The target was a class I SAM-dependent methyltransferase from Burkholderiaceae, possibly a single domain of it: MSFSTRYSQYYDLFYHEKNYKAEAAFVTDLLGRYGIVSGHLMDLGCGTGRHAAELAATGFSVSGIDMSFDMLARADARRTSLPGTVAKRLKFQQGDARSVRTEELYDAVVSLFHVASYQTTNADFMAMCHTAATHLPRSGLFLFDCWYGPAVLADPPKVRIKRATSDETAVIRIAEPLMRPHENTVTVNYTIMMTDGKTQCVETVLETHVMRYMFKPEVELMLDLSGFEVLDSVRWMGGELSAADLSATFVARKR

The starting binder was a nanobody, numbered here sequentially rather than by an antibody scheme: DVQLQESGGGSVQAGGSLTLSCTASGLDFDNYIMGWYRQAPGKERELIATIVADGTPRYKDSVQGRFIITRDNTGDNTKSTVTLQMNRLKPEDTAVYYCNTLDVETDRQTWGQGTRVTVSS

Structure prediction before any mutation:
Amino acid sequence: MSFSTRYSQYYDLFYHEKNYKAEAAFVTDLLGRYGIVSGHLMDLGCGTGRHAAELAATGFSVSGIDMSFDMLARADARRTSLPGTVAKRLKFQQGDARSVRTEELYDAVVSLFHVASYQTTNADFMAMCHTAATHLPRSGLFLFDCWYGPAVLADPPKVRIKRATSDETAVIRIAEPLMRPHENTVTVNYTIMMTDGKTQCVETVLETHVMRYMFKPEVELMLDLSGFEVLDSVRWMGGELSAADLSATFVARKR
Amino acid sequence: DVQLQESGGGSVQAGGSLTLSCTASGLDFDNYIMGWYRQAPGKERELIATIVADGTPRYKDSVQGRFIITRDNTGDNTKSTVTLQMNRLKPEDTAVYYCNTLDVETDRQTWGQGTRVTVSS
């Protein structure tokens, strides 16, 4: 599910403290562990291009794919603000993770920051796996993170309020989750209040997002059915995956 | 502060062409997206075309192939002119068109006052 135009405008503000450089380093180290140390990456669900830019800074060529025109407009601006040697290794294309076809092969496909969890049905997740498989040669890698079901069930999401400010805008995001355990999904109803710093006017946006929390056996089965061998499952940002970890990282190799 | 001067607009018959222009001053061009939004009666304002500092454009599907956005950053990198060439106009293109600048580092936006475009069938 793509984010609304208004939410996309404030996406990076909500996540300015997120350490994209450290996350890209983790992804690079994990790819290297399984033999991919350089080359061309597809970043499936790249958003505003922050992971893609950090991956390009480490030496990869990166093709970012996202459904959101507004997110990609911001990604384009990010690319032009980078050193020329890095910027030339980045490109961005609009597309659906379930169906995009670029007619190129990549050394690895990555999908980061829970993009896989927006694939709320088996059909949608397997369509995403087929997209990855189509863009990989034999032995190419598919790496993604997802919301990890054991941790979500042990400590279900609660109402959360997140505040972000800039010189020009104050934003409050209220997240109200509703568990749907028969589908292994959470429906999150967002109320987003944005205050203009100049006028003090408040604009309110309502959005609903559905996310799937996932379990290792089902992920492994769907990857196997999609032509992948699962090589590893680890805690997001490293370490042995445990039932308490909210985010799991899977690495799979195309047969 | 960023200053915007818009020009163009007006009425044309379906199939016709119009050119909109927007000059922005008082900005550091390297970190700005410039673009056009439109708002049809009773609808939300929608982003339809953007252009970044190196001239790379992006278009919404509804205008791809018909509209051309270009950008000229003349002088000492403090003034930028963006042009939207609108070809093969359709009645559904009838809207108020707004020039916009977005500073991606601060999320600061500046809006033009809007230019009405009317496409008659």

The site was largely helical, centred on the target's stretch from Phe69 to Ser81. The nanobody laid CDR2 along it, with CDR1, CDR3 and framework residues alongside. All structures and binding outcomes described here were computed, not measured. Each mutant was built from, and compared with, the best design so far, termed the reference.

The first mutant changed aspartate 30 to glutamate, tyrosine 59 to aspartate and arginine 108 to isoleucine. Asp30 and Tyr59 had grazed the target's Thr80 and Phe69, respectively, while Arg108 in CDR3 had rested against its Glu168. Under these replacements, predicted affinity went down sharply. Glu30 held no stable contact and Ile108 only brushed Glu168, although the binder's Lys60 reached Phe69. Removing a positive charge beside an acidic target loop may have contributed.

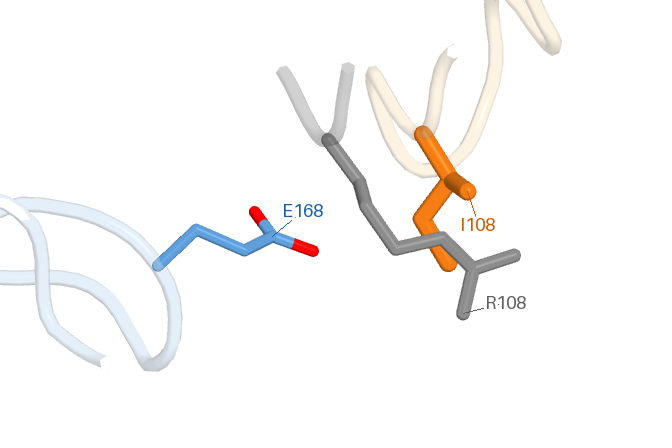
Arginine 108 to isoleucine beside the target's Glu168, with the old side chain gray, the new one orange and target residues blue, as in all close-ups. Dashes in these pictures mark polar contacts in a single prediction; the description keeps to bonds found in a majority of the models.

Next came alanine 53 to proline, arginine 58 to alanine and threonine 106 to methionine. Ala53 and Thr106 had contributed little contact, but Arg58 in CDR2 had lain against the target's Phe69 and Leu72, formed a salt bridge with Asp76 and hydrogen-bonded to the Phe92 backbone. This mutant was predicted to bind far less strongly than the reference. No reliable pose emerged, plausibly because alanine could supply neither arginine's reach nor its charge.

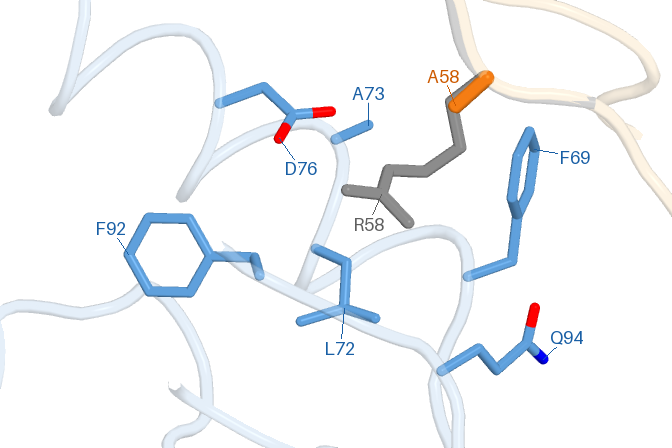
Arginine 58 to alanine, overlaid on the reference pose, near the target's Phe69, Leu72, Asp76 and Phe92.

Aspartate 30 to valine was combined with threonine 50 to arginine and leucine 102 to phenylalanine. Thr50 had sat against the target's Ala73, whereas Asp30 and Leu102 had only skimmed its Thr80 and Arg74. In the model, the combination appeared to compromise binding severely. The binder could not be placed with confidence, perhaps because arginine was too bulky to face the helix so closely.

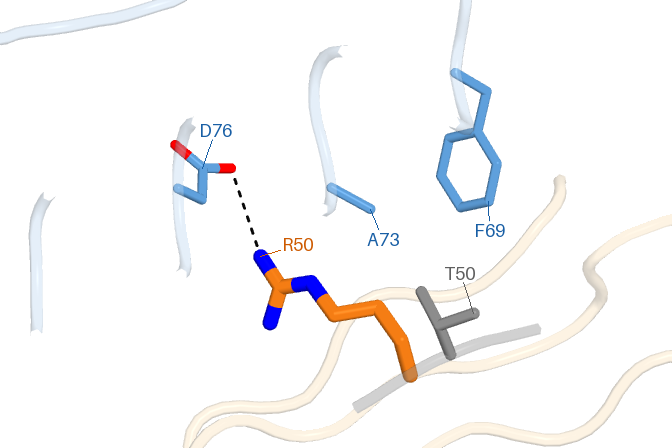
Threonine 50 to arginine near the target's Phe69, Ala73 and Asp76.

Another mutant carried arginine 58 to lysine, valine 104 to leucine and glutamine 109 to alanine. Besides the Arg58 network, these positions had provided packing of Val104 on the target's Ala77 and a glancing contact of Gln109 with its Gln9. According to the prediction, it bound much worse than the reference. Its pose was uncertain. Lysine retained the charge but lacked the flat guanidinium group, which may have been needed to engage Asp76 and Phe92 together.

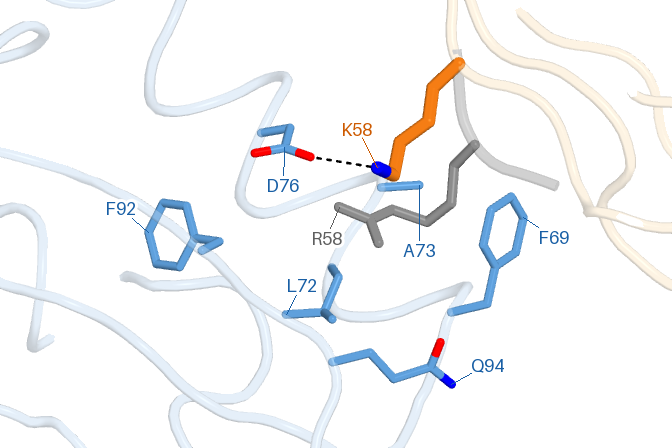
Arginine 58 to lysine near the target's Phe69, Leu72, Asp76 and Phe92.

Within CDR2, aspartate 54 to tyrosine accompanied threonine 56 to asparagine and tyrosine 59 to isoleucine. Asp54 had formed a salt bridge with the target's Arg79 and touched Thr80, Thr56 had hydrogen-bonded to Arg79, and Tyr59 had grazed Phe69. The mutant's modelled binding underperformed the reference. Tyr54 found no lasting partner, Asn56 scarcely reached Arg79, and in a shifted pose the binder's Val52 left the target's Ala77 and Thr80. Losing the polar hold on Arg79 was a likely cause.

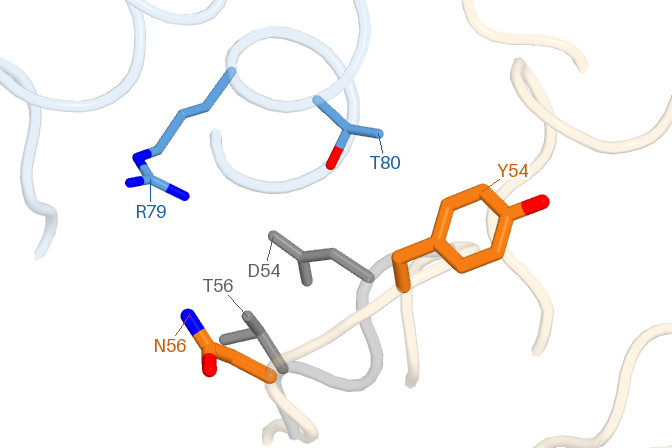
Aspartate 54 to tyrosine and threonine 56 to asparagine beside the target's Arg79 and Thr80.

Threonine 50 to valine was paired with aspartate 107 to glycine. Thr50 had contacted the target's Ala73, and Asp107 in CDR3 had formed a salt bridge with its Arg74. For this mutant, predicted affinity fell. Val50 preserved the Ala73 contact, but Gly107 merely brushed the target's Gln9, making the lost salt bridge the more probable explanation.

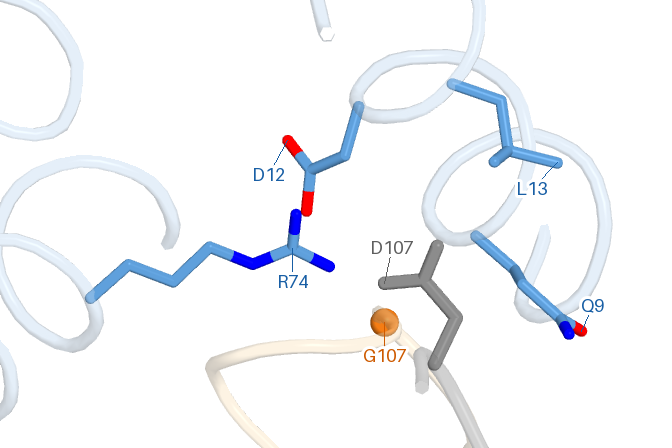
Aspartate 107 to glycine near the target's Gln9, Asp12, Leu13 and Arg74.

Alanine 53 to isoleucine, arginine 58 to proline and arginine 108 to tyrosine followed. Ala53 had had no regular partner, while the arginines had engaged the target's Phe69–Asp76 patch and Glu168, respectively. Under these replacements, computed affinity dropped steeply. No dependable pose was found. Proline could reproduce none of Arg58's polar bonds and may also have distorted the backbone.

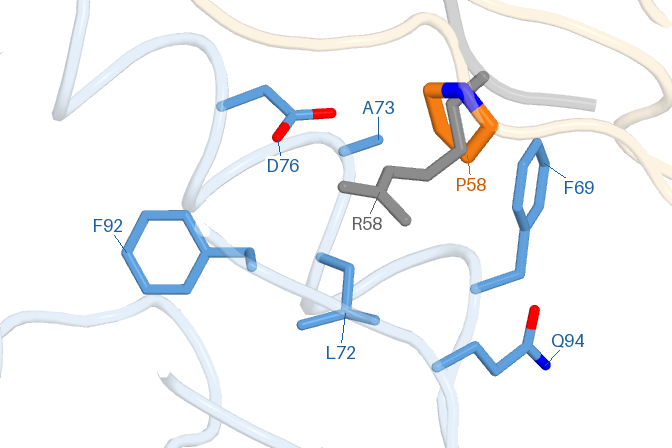
Arginine 58 to proline, overlaid on the reference pose, near the target's Phe69, Leu72, Asp76 and Phe92.

Valine 52 to isoleucine was tested with aspartate 54 to serine and arginine 108 to lysine. Val52 had nestled against the target's Asp76, Ala77 and Thr80, Asp54 had paired with its Arg79, and Arg108 had met its Glu168. The model suggested far weaker binding than for the reference. It gave no trustworthy placement, possibly because added bulk against the helix coincided with loss of the acidic partner for Arg79.

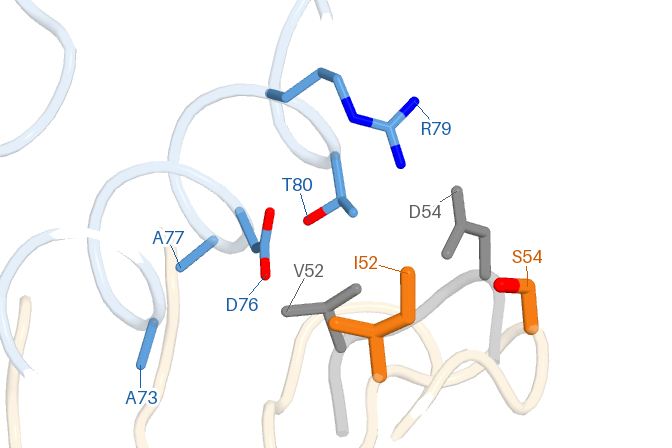
Valine 52 to isoleucine and aspartate 54 to serine near the target's Asp76, Ala77, Arg79 and Thr80.

Isoleucine 33 to leucine, valine 52 to alanine and arginine 58 to tyrosine were then introduced. Ile33 in CDR1 had leaned on the target's Arg74 and Ala77, next to the helix contacts of Val52 and Arg58. The set appeared to compromise predicted binding heavily. The pose was unresolved, and although tyrosine might have packed against Phe69, it could not form a salt bridge with Asp76.

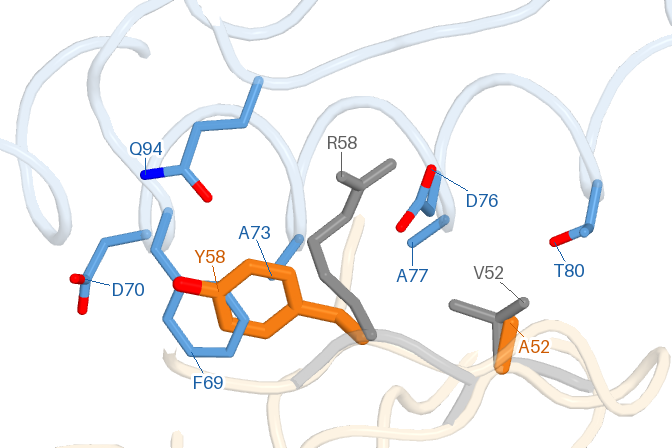
Arginine 58 to tyrosine and valine 52 to alanine, overlaid on the reference pose, near the target's Phe69, Asp76, Ala77 and Thr80.

Isoleucine 33 to leucine and valine 52 to alanine recurred, now with proline 57 to alanine. The first two positions had shared the target's Ala77, while Pro57 had made no persistent contact. According to the prediction, this mutant bound better, and it became the reference. The pose shifted: Leu33 met the target's Ala73 and Ala77, Ala52 kept only Asp76, and Lys60 gained Phe69. Less β-branched bulk may have let the helix seat differently. The contrast with the preceding mutant implicated the loss of Arg58 there, although Ala57 also distinguished the two.

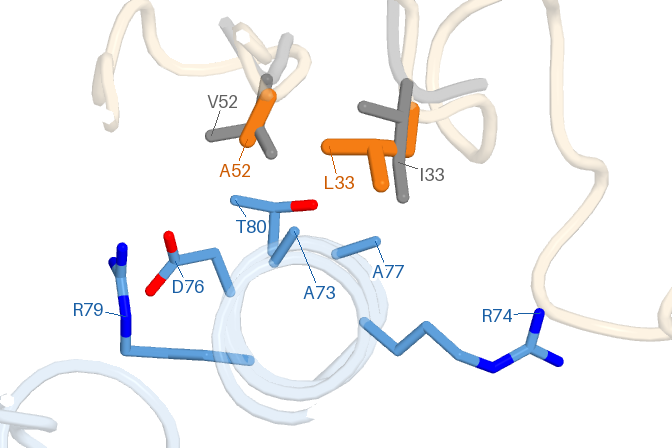
Valine 52 to alanine and isoleucine 33 to leucine near the target's Ala73, Arg74, Asp76 and Ala77.

Asparagine 31 to arginine was joined by aspartate 107 to glutamate. Asn31 had grazed the target's Ser81, and Asp107 had paired with its Arg74 while lying near the like-charged Asp12. The mutant's modelled binding outperformed the reference, and both replacements were carried forward. Arg31 had no stable contact, and Glu107 kept the same charged neighbours. The longer acid may have reached Arg74 more comfortably, but the contacts did not explain the gain.

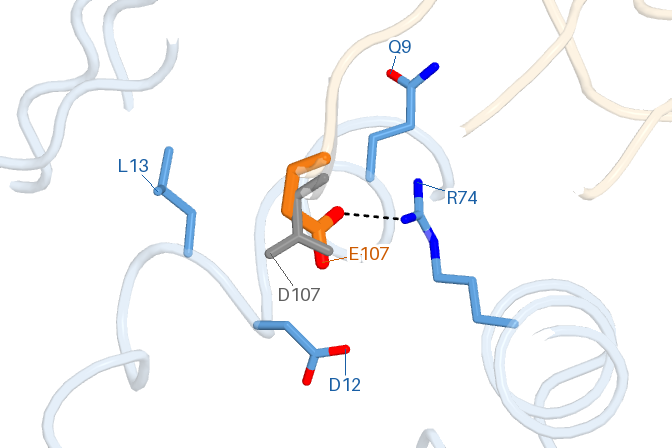
Aspartate 107 to glutamate near the target's Asp12, Leu13 and Arg74.

Arginine 58 to threonine was combined with arginine 108 to histidine. Arg58 had retained its network, and Arg108 had by now formed a salt bridge with the target's Asp167. Predicted affinity relative to the reference fell greatly. No credible pose remained, probably because these shorter, largely uncharged side chains could sustain neither salt bridge.

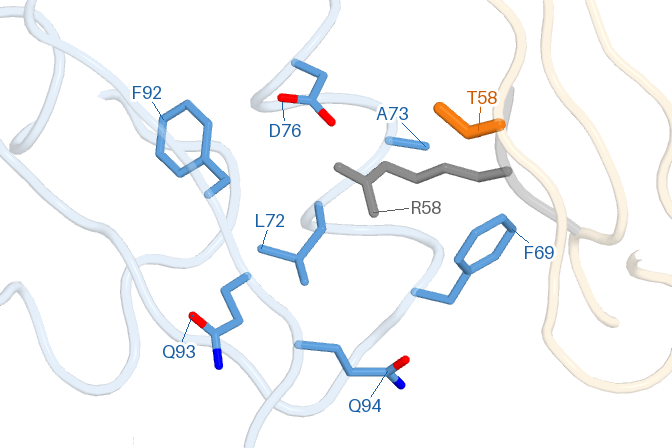
Arginine 58 to threonine near the target's Phe69, Leu72, Asp76 and Phe92.

In CDR1, phenylalanine 29 to valine, aspartate 30 to arginine and tyrosine 32 to histidine were made together. Only Asp30 had touched the target, lightly, at Thr80 and Ser81. Under these replacements, computed affinity went up, and the mutant became the reference. Val29 and His32 formed no lasting contacts, but Arg30 made backbone-mediated hydrogen bonds with Thr80 and Ser81. The gain may therefore have reflected a better-placed loop as much as any one side chain.

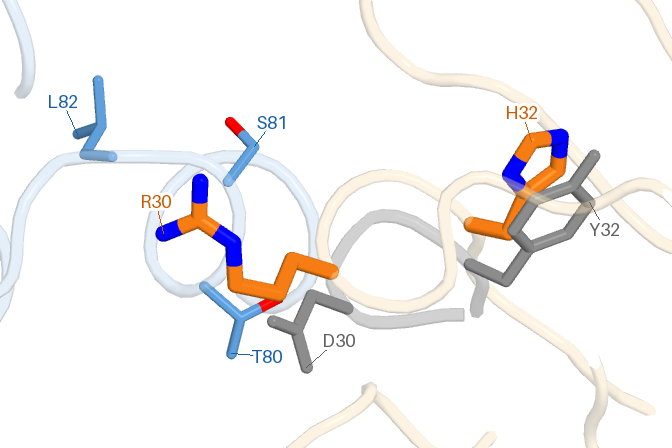
Aspartate 30 to arginine and tyrosine 32 to histidine near the target's Thr80, Ser81 and Leu82.

Threonine 50 to leucine was paired with aspartate 54 to glutamate. Thr50 had faced the target's Ala73, and Asp54 its Arg79 and Thr80. This mutant was predicted to bind much less strongly than the reference. Both new residues kept those partners and Arg58 gained the target's Ala73, but Thr56 lost its hydrogen bond to Arg79. The longer side chains may have disturbed a close fit, though the contact changes seemed small for so large a decline.

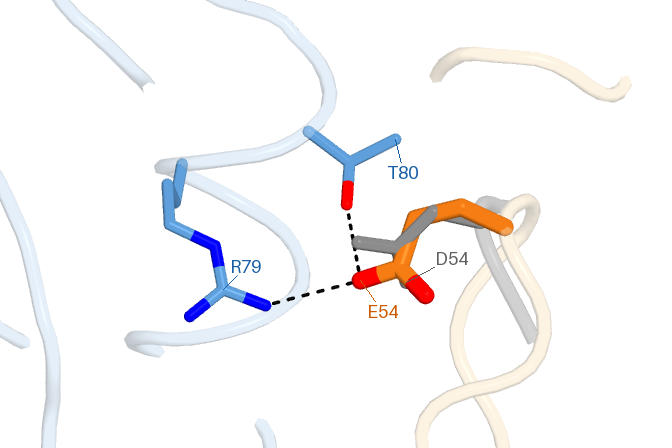
Aspartate 54 to glutamate beside the target's Arg79 and Thr80.

The best design overall thus carried Val29, Arg30, Arg31, His32, Leu33, Ala52, Ala57 and Glu107. It had a confidently modelled interface and was predicted to bind far better than the starting nanobody: DVQLQESGGGSVQAGGSLTLSCTASGLDVRRHLMGWYRQAPGKERELIATIAADGTARYKDSVQGRFIITRDNTGDNTKSTVTLQMNRLKPEDTAVYYCNTLDVETERQTWGQGTRVTVSS

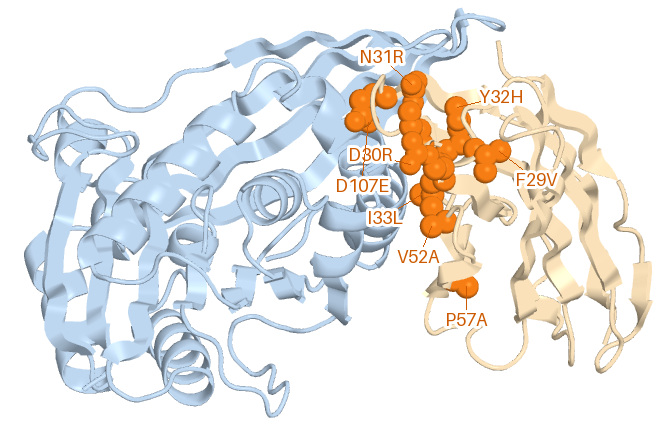
The whole final complex, with the target pale blue, the binder pale orange and side chains differing from the start shown as orange spheres.

Because replacements always came in groups, the preferences at individual positions remained inferences. The predictions most consistently favored arginine at binder position 58, spanning the target's Phe69, Leu72, Asp76 and Phe92 backbone. They also favored complementary charges around the site: Asp54, supported by Thr56, for the target's Arg79, an acid at 107 for its Arg74, and Arg108 for its Asp167. Against the helix face bearing Ala73 and Ala77, they favored compact Thr50 and Ala52 with aliphatic Leu33 and Val104, flanked by framework Leu47 and Lys60 on the target's Phe69 and by a CDR1 loop hydrogen-bonded to its Thr80 and Ser81. They argued against added bulk at 50 or 52, removal of the acid at 107, and replacement of Asp54, Arg58 or Arg108, even by a residue of the same charge.